# Designing a minibinder for a RidA family protein

This site on a RidA family protein from Alphaproteobacteria mixes exposed strand backbone, nonpolar side chains and charged groups. A binder that covers such a surface displaces water, so it must compensate the polar groups for the hydrogen bonds they lose while fitting closely around the rest.

Target sequence: MISQYRSSTVTVITGVQPRPEEAHNMPYAPAVYVEAPKGFLFLAGCTASPLYHKHPHVPEEHVLPDDIREQTRRALANIKIILDSHNLTWRHVVKLTKYLTDMREMDAMYEVLVEHFGDWTPAGTLVCINNLSAPGARIELDMIAAVPA

Starting binder, 94 residues: GTYGQQIIFYANPENGGEDELVEINVVLTPEKLEEVEEVIEKYAGDEDLLENEEAYQELYAIFEKHLEDVEYEEVIRNALRAIVRVVEMLQAAQ

Nothing here has been assayed; every structure and every effect on binding is a model's prediction.

Initially, the binder's first strand pairs with a target strand, binder Q6, I8 and Y10 making backbone hydrogen bonds to target G15, I13 and T11. Each mutant is made from the baseline, the best design so far, and compared with it. Residues are the binder's unless marked as the target's.

## G4P+A11R+E14D+E23K

Would G4P+A11R+E14D+E23K make the complex more or less stable?

Far less stable, the model predicts, and it cannot place the mutant reliably. In the baseline, G4 shares a backbone hydrogen bond with target P20, A11 touches target V10, E14 grazes the surface and E23 forms a salt bridge with target R91. Proline lacks a backbone NH and K23 reverses a charge, so either could be responsible, but neither is isolated.

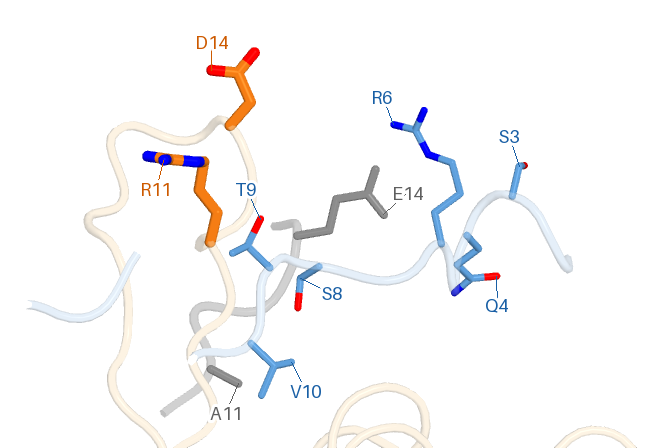
A11R and E14D overlaid on the baseline pose near target R6, S8 and V10, with old side chains gray, new ones orange and target residues blue. Only one of the repeated predictions is pictured each time, with dashes for its possible hydrogen bonds; the text counts only contacts that most of the models share.

## G4M+Q6Y+I7H+F9V

What consequence does G4M+Q6Y+I7H+F9V have for binding?

Predicted binding becomes far weaker, with no dependable docking. Besides altering G4 and the peripheral I7, this mutant replaces Q6, which hydrogen-bonds to the backbone of target D119 and T121, and F9, which covers target V10 and V12. The damage cannot be assigned to one replacement.

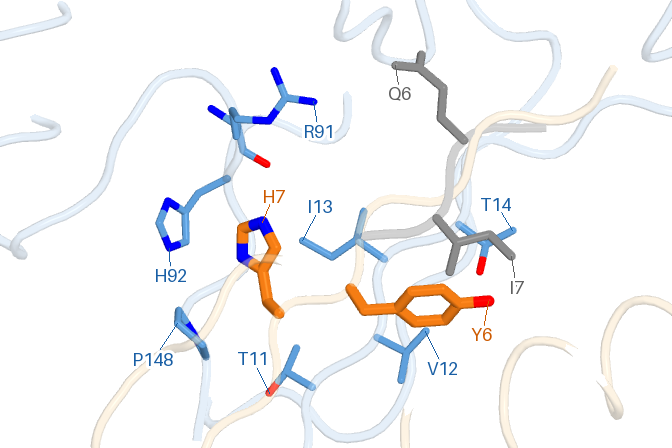
Q6Y and I7H overlaid on the baseline pose near target V12, I13, T14 and R91.

## Q6N+I7Y+F9L+E14Q

Is binding better after Q6N+I7Y+F9L+E14Q, or not?

No, it is predicted to be far worse, and the binder's placement is uncertain. Asparagine may fall short of the target backbone that Q6 reaches, and leucine reshapes the contact with the target valines. I7 and E14 have little contact to lose, though their replacements could also contribute.

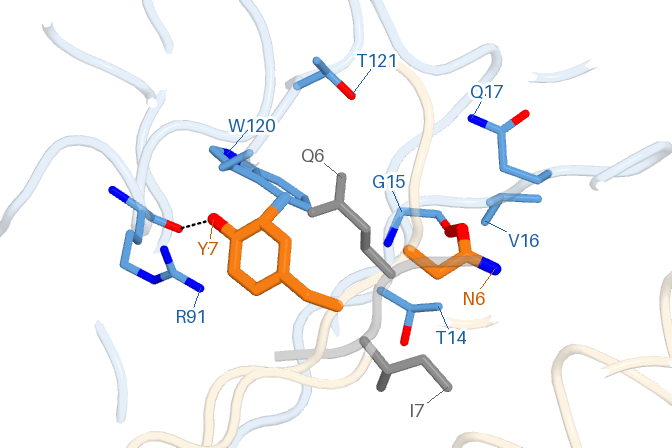
Q6N and I7Y with target T14, G15, W120 and T121.

## F9Y

For binding, is F9Y an upgrade or a downgrade?

A large predicted downgrade, leaving no trustworthy complex. F9 rests against target V10 and V12, and tyrosine adds only a hydroxyl. That polar group may be costly to accommodate in nonpolar surroundings.

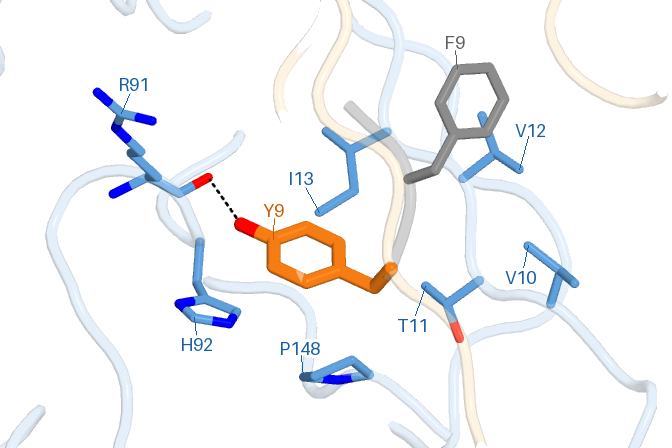
F9Y with target V10, T11 and V12.

## T2Q

If T2Q went into the binder, would the complex be more or less stable?

Less stable, by prediction. Loop residue T2 hydrogen-bonds to the backbone of target D119, whereas glutamine finds no lasting partner. G1 also loses its bond to target M26. The binder's tip may loosen by more than new contacts from N78 and R81 to target Y5 can repay.

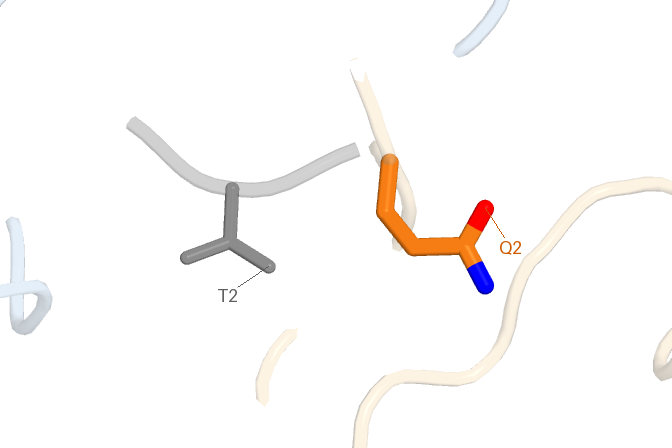
T2Q, with the old binder overlaid on the new pose and no target residue close enough to draw.

## N78D

What does N78D do to binding?

Predicted binding is about unchanged. On the third helix, aspartate keeps the contact with target V10 and adds hydrogen bonds to target S8, while Y3 loses touch with target H24. The new bonds may merely repay the cost of stripping water from a carboxylate. The baseline keeps N78.

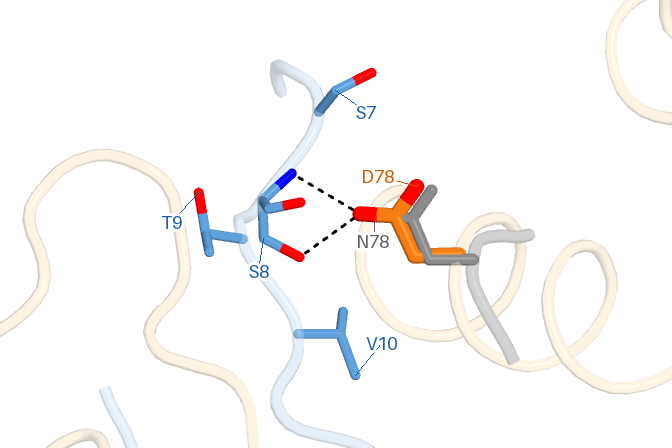
N78D with target S8, T9 and V10.

## E23L

Is binding better after E23L?

No, it is computed to be far worse, with no well-defined bound arrangement. Leucine cannot replace the salt bridge from this second-strand position to target R91, which suggests that the charge pair is an important anchor.

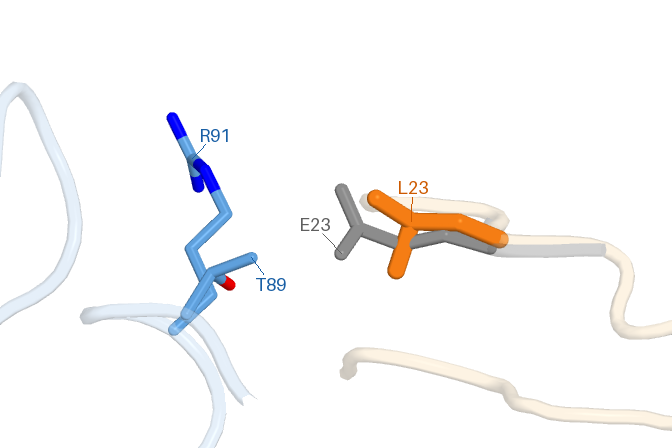
E23L with target T89 and R91.

## Q5N

Is Q5N an upgrade or a downgrade?

A predicted upgrade, and it enters the baseline. On the first strand, Q5 lies against target T14 and Q17 and bonds to the latter's backbone. Asparagine still touches target Q17 but bonds to the backbone of target G15, while A82 loses contact with target V12. The shorter amide may fit this stretch with less flexibility to surrender.

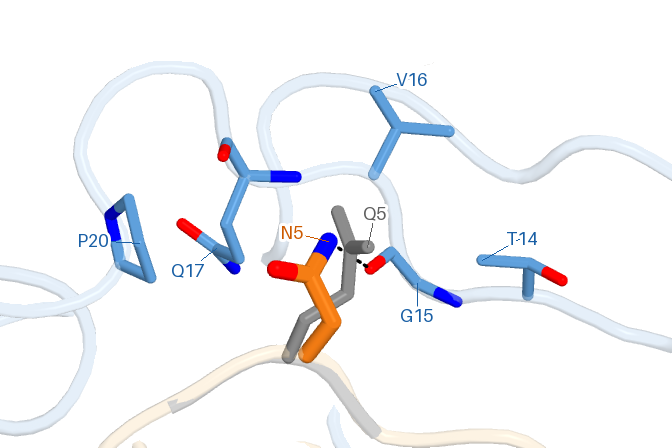
Q5N with target T14, G15 and Q17.

## K32M

Would K32M leave the complex more or less stable?

Less stable, according to the model. Neither side chain at this first-helix position keeps a contact with the target. Y3 loses its contact with target E21, but the contacts do not explain how the replacement causes this.

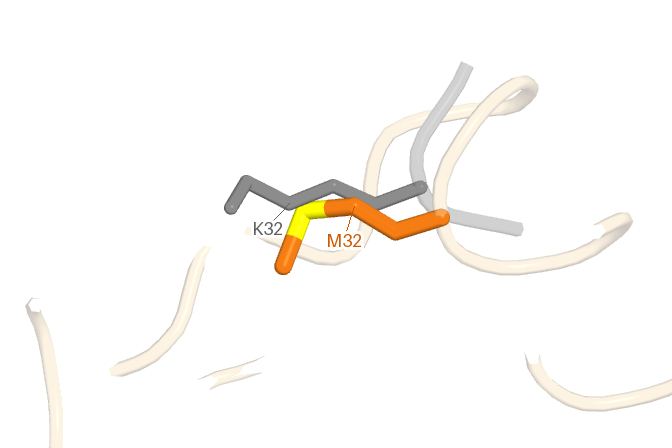
K32M, with no target residue close enough to draw.

## N25Y

What consequence does N25Y have for binding?

Predicted binding becomes weaker. On the second strand, N25 hydrogen-bonds to target R91, whereas tyrosine here only leans against it. G1 and Y3 also let go of target M26 and E21, respectively. In this baseline, the ring apparently fails to cover those losses.

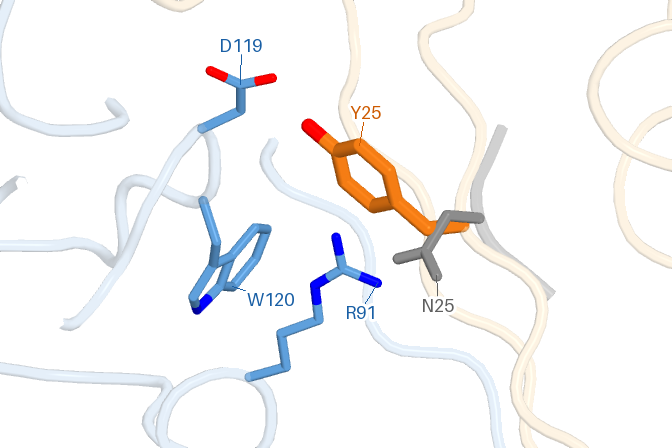
N25Y with target R91, D119 and W120.

## T2E+Q6K+F9I+N12R

Is binding better after T2E+Q6K+F9I+N12R, or not?

Better, the model predicts, and all four replacements join the baseline. K6 preserves bonds to the backbone of target G15 and D119 and still lies against target W120, which suits a long chain with a hydrogen-bond donor at its tip. Loop residue R12 reaches the backbone of target A149, where N12 only skims target S8 and T9. Y3 gains contact with target A23.

Meanwhile, E2 gives up the bond to target D119, G1 loses target M26, and I9 only brushes the target valines. The gains presumably outweigh these losses, but no single replacement can be credited.

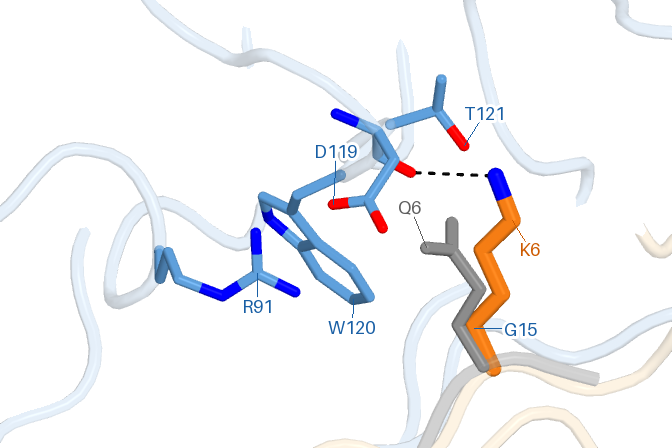
Q6K with target G15, D119, W120 and T121.

## K6T+I8A+E23G+R85G

Is K6T+I8A+E23G+R85G an upgrade or a downgrade?

A predicted downgrade. T6 and A8 maintain the strand pairing, but both lose target W120. The glycines remove the salt bridges to target R91 and E35. Backbone pairing seems to need support from side chains, although the separate costs are unknown.

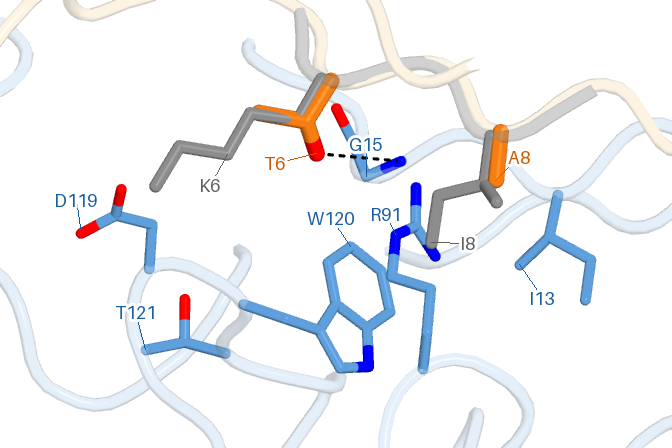
K6T and I8A with target I13, G15, R91 and W120.

## A82I

With A82I, would the complex be more or less stable?

Less stable, as modelled. From the third helix, isoleucine presses against target V10 and V12, which alanine scarcely reaches. However, N78 loses target V10, M89 loses target Y33, and R12 comes near the like-charged target K38. The extra bulk may shift the binder unfavorably, despite new contacts with target I13 and T9.

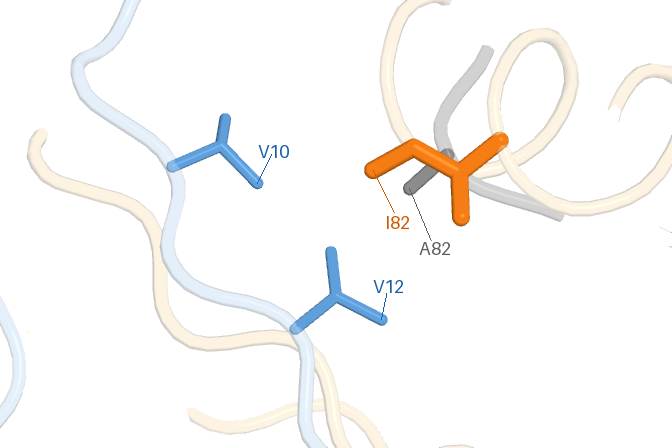
A82I with target V10 and V12.

## N5I

What does N5I do to binding?

Predicted binding becomes far weaker, and no reliable complex emerges. In the current baseline, N5 touches target Q17 and hydrogen-bonds to its backbone. Isoleucine's side chain cannot make that bond, and its branching may crowd the site.

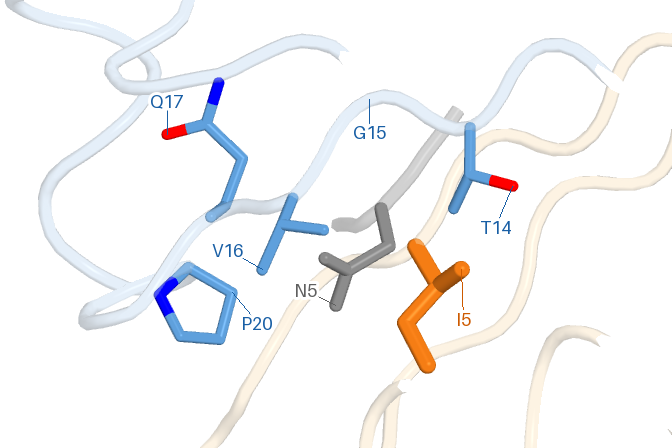
N5I with target G15, V16 and Q17.

## N5G

Is binding better after N5G?

No, it is predicted to be far worse. Glycine loses the bond to target Q17 and hardly meets the surface, although K6 and Y10 gain contacts with target D119 and I13. Since glycine cannot crowd anything, the missing amide is the simpler explanation for both N5G and N5I.

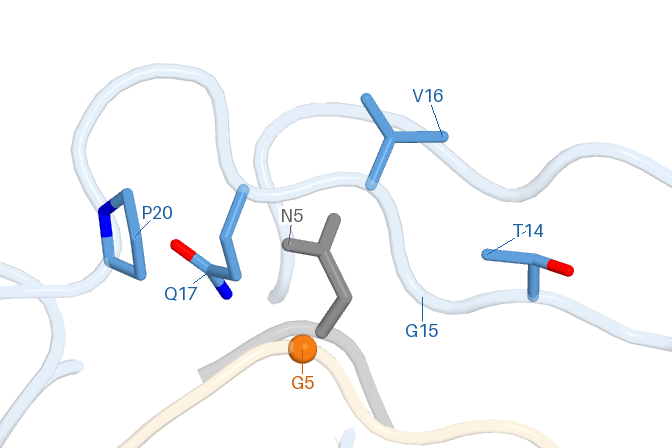
N5G with target G15, Q17 and P20.

## Y3G+R12N+P30E+E68K

Is Y3G+R12N+P30E+E68K an upgrade or a downgrade?

A downgrade, by prediction. Y3G removes a ring lying along target A23, H24 and N25, and R12N forfeits the bond to target A149. On the first helix, P30E trades a fit against target P20 and E21 for a negative charge beside that glutamate. Position 68 has no lasting contact either way. Any of the first three could explain the loss.

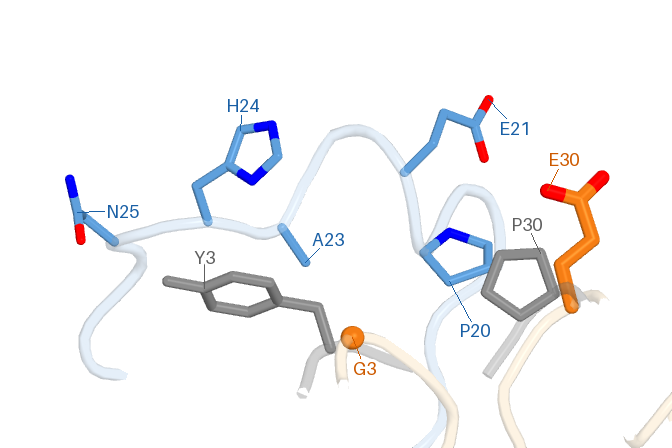
Y3G and P30E with target P20, E21, A23, H24 and N25.

## Y3Q+N5S+E23W+N78F

Would Y3Q+N5S+E23W+N78F make the complex more or less stable?

Far less stable, the model predicts. Q3 largely leaves the target loop, and S5 keeps the bond to target Q17 without the close fit. W23 rests on target R91 with no salt bridge, and binder N25 loses its bond to that arginine. F78 touches target S8 as well as V10, but this and new first-strand contacts apparently cannot offset the combined losses.

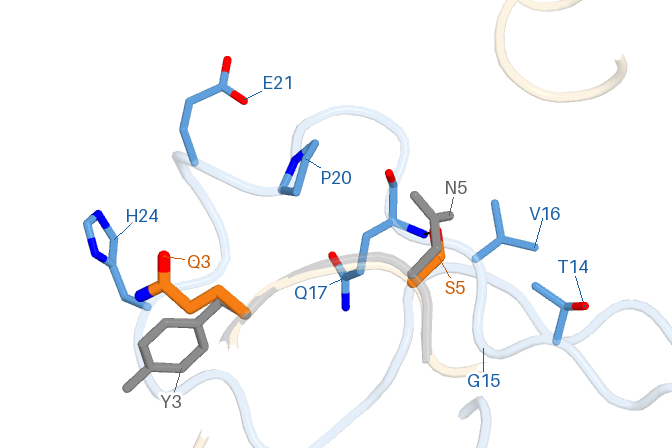
N5S and Y3Q with target Q17, P20, E21 and H24.

## N25Y on the current baseline

What consequence does N25Y have for binding now?

Predicted binding becomes stronger, and the replacement is kept. Tyrosine again gives up the hydrogen bond to target R91, but now lies against both target R91 and D119 and bonds to the latter's backbone. The two baselines differ by T2E+Q6K+F9I+N12R, so that group evidently changes what tyrosine can offer. Positions 2 and 6 are plausible causes, since both originally contact target D119.

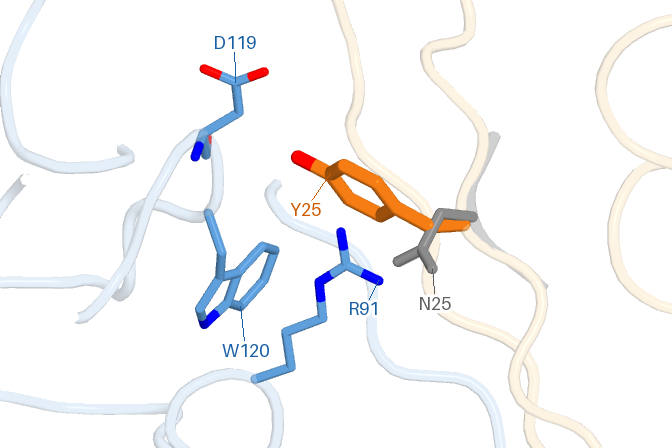
N25Y beside target R91, D119 and W120.

## What this target wants

The best design carries T2E+Q5N+Q6K+F9I+N12R+N25Y. It is predicted to bind far better than the start, with a confidently modelled interface.

Final sequence: GEYGNKIIIYARPENGGEDELVEIYVVLTPEKLEEVEEVIEKYAGDEDLLENEEAYQELYAIFEKHLEDVEYEEVIRNALRAIVRVVEMLQAAQ

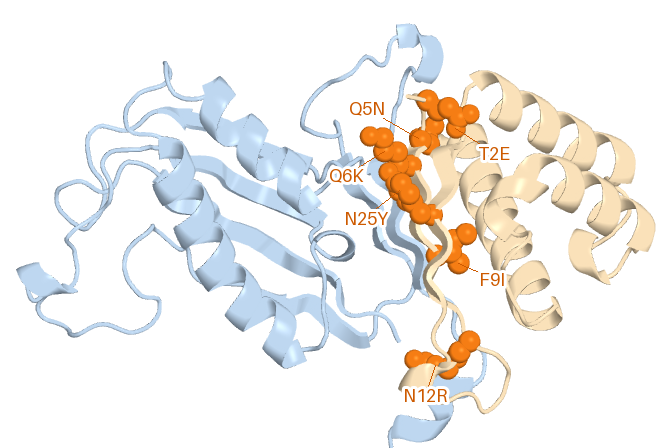
The final complex, with the target pale blue, the binder pale orange and side chains that differ from the start as orange spheres.

The predictions favor a binder strand paired with target G15, I13 and T11 through positions 6, 8 and 10. Its side chains extend the interface: a long hydrogen-bond donor at 6 and a nonpolar group at 8 meet target W120, and Y10 meets target H92 and P148. The clearest preferences, supported by single replacements, are a short amide at 5 for the target backbone and an acid at 23 for target R91. Tyrosine at 25 is favored in the setting where it also reaches target D119.

Around this core, the favored design keeps Y3 and P30 against the target segment from P20 to N25, R12 bonded to target A149, and R85 paired with target E35, although these positions are varied only in groups.

The predictions argue against removing the amide at 5 or the charge at 23, placing tyrosine at 9 or isoleucine at 82, and trimming several interface side chains together. Added contacts alone do not guarantee better predicted binding, and a replacement rejected in one baseline can merit another try after its neighbors change.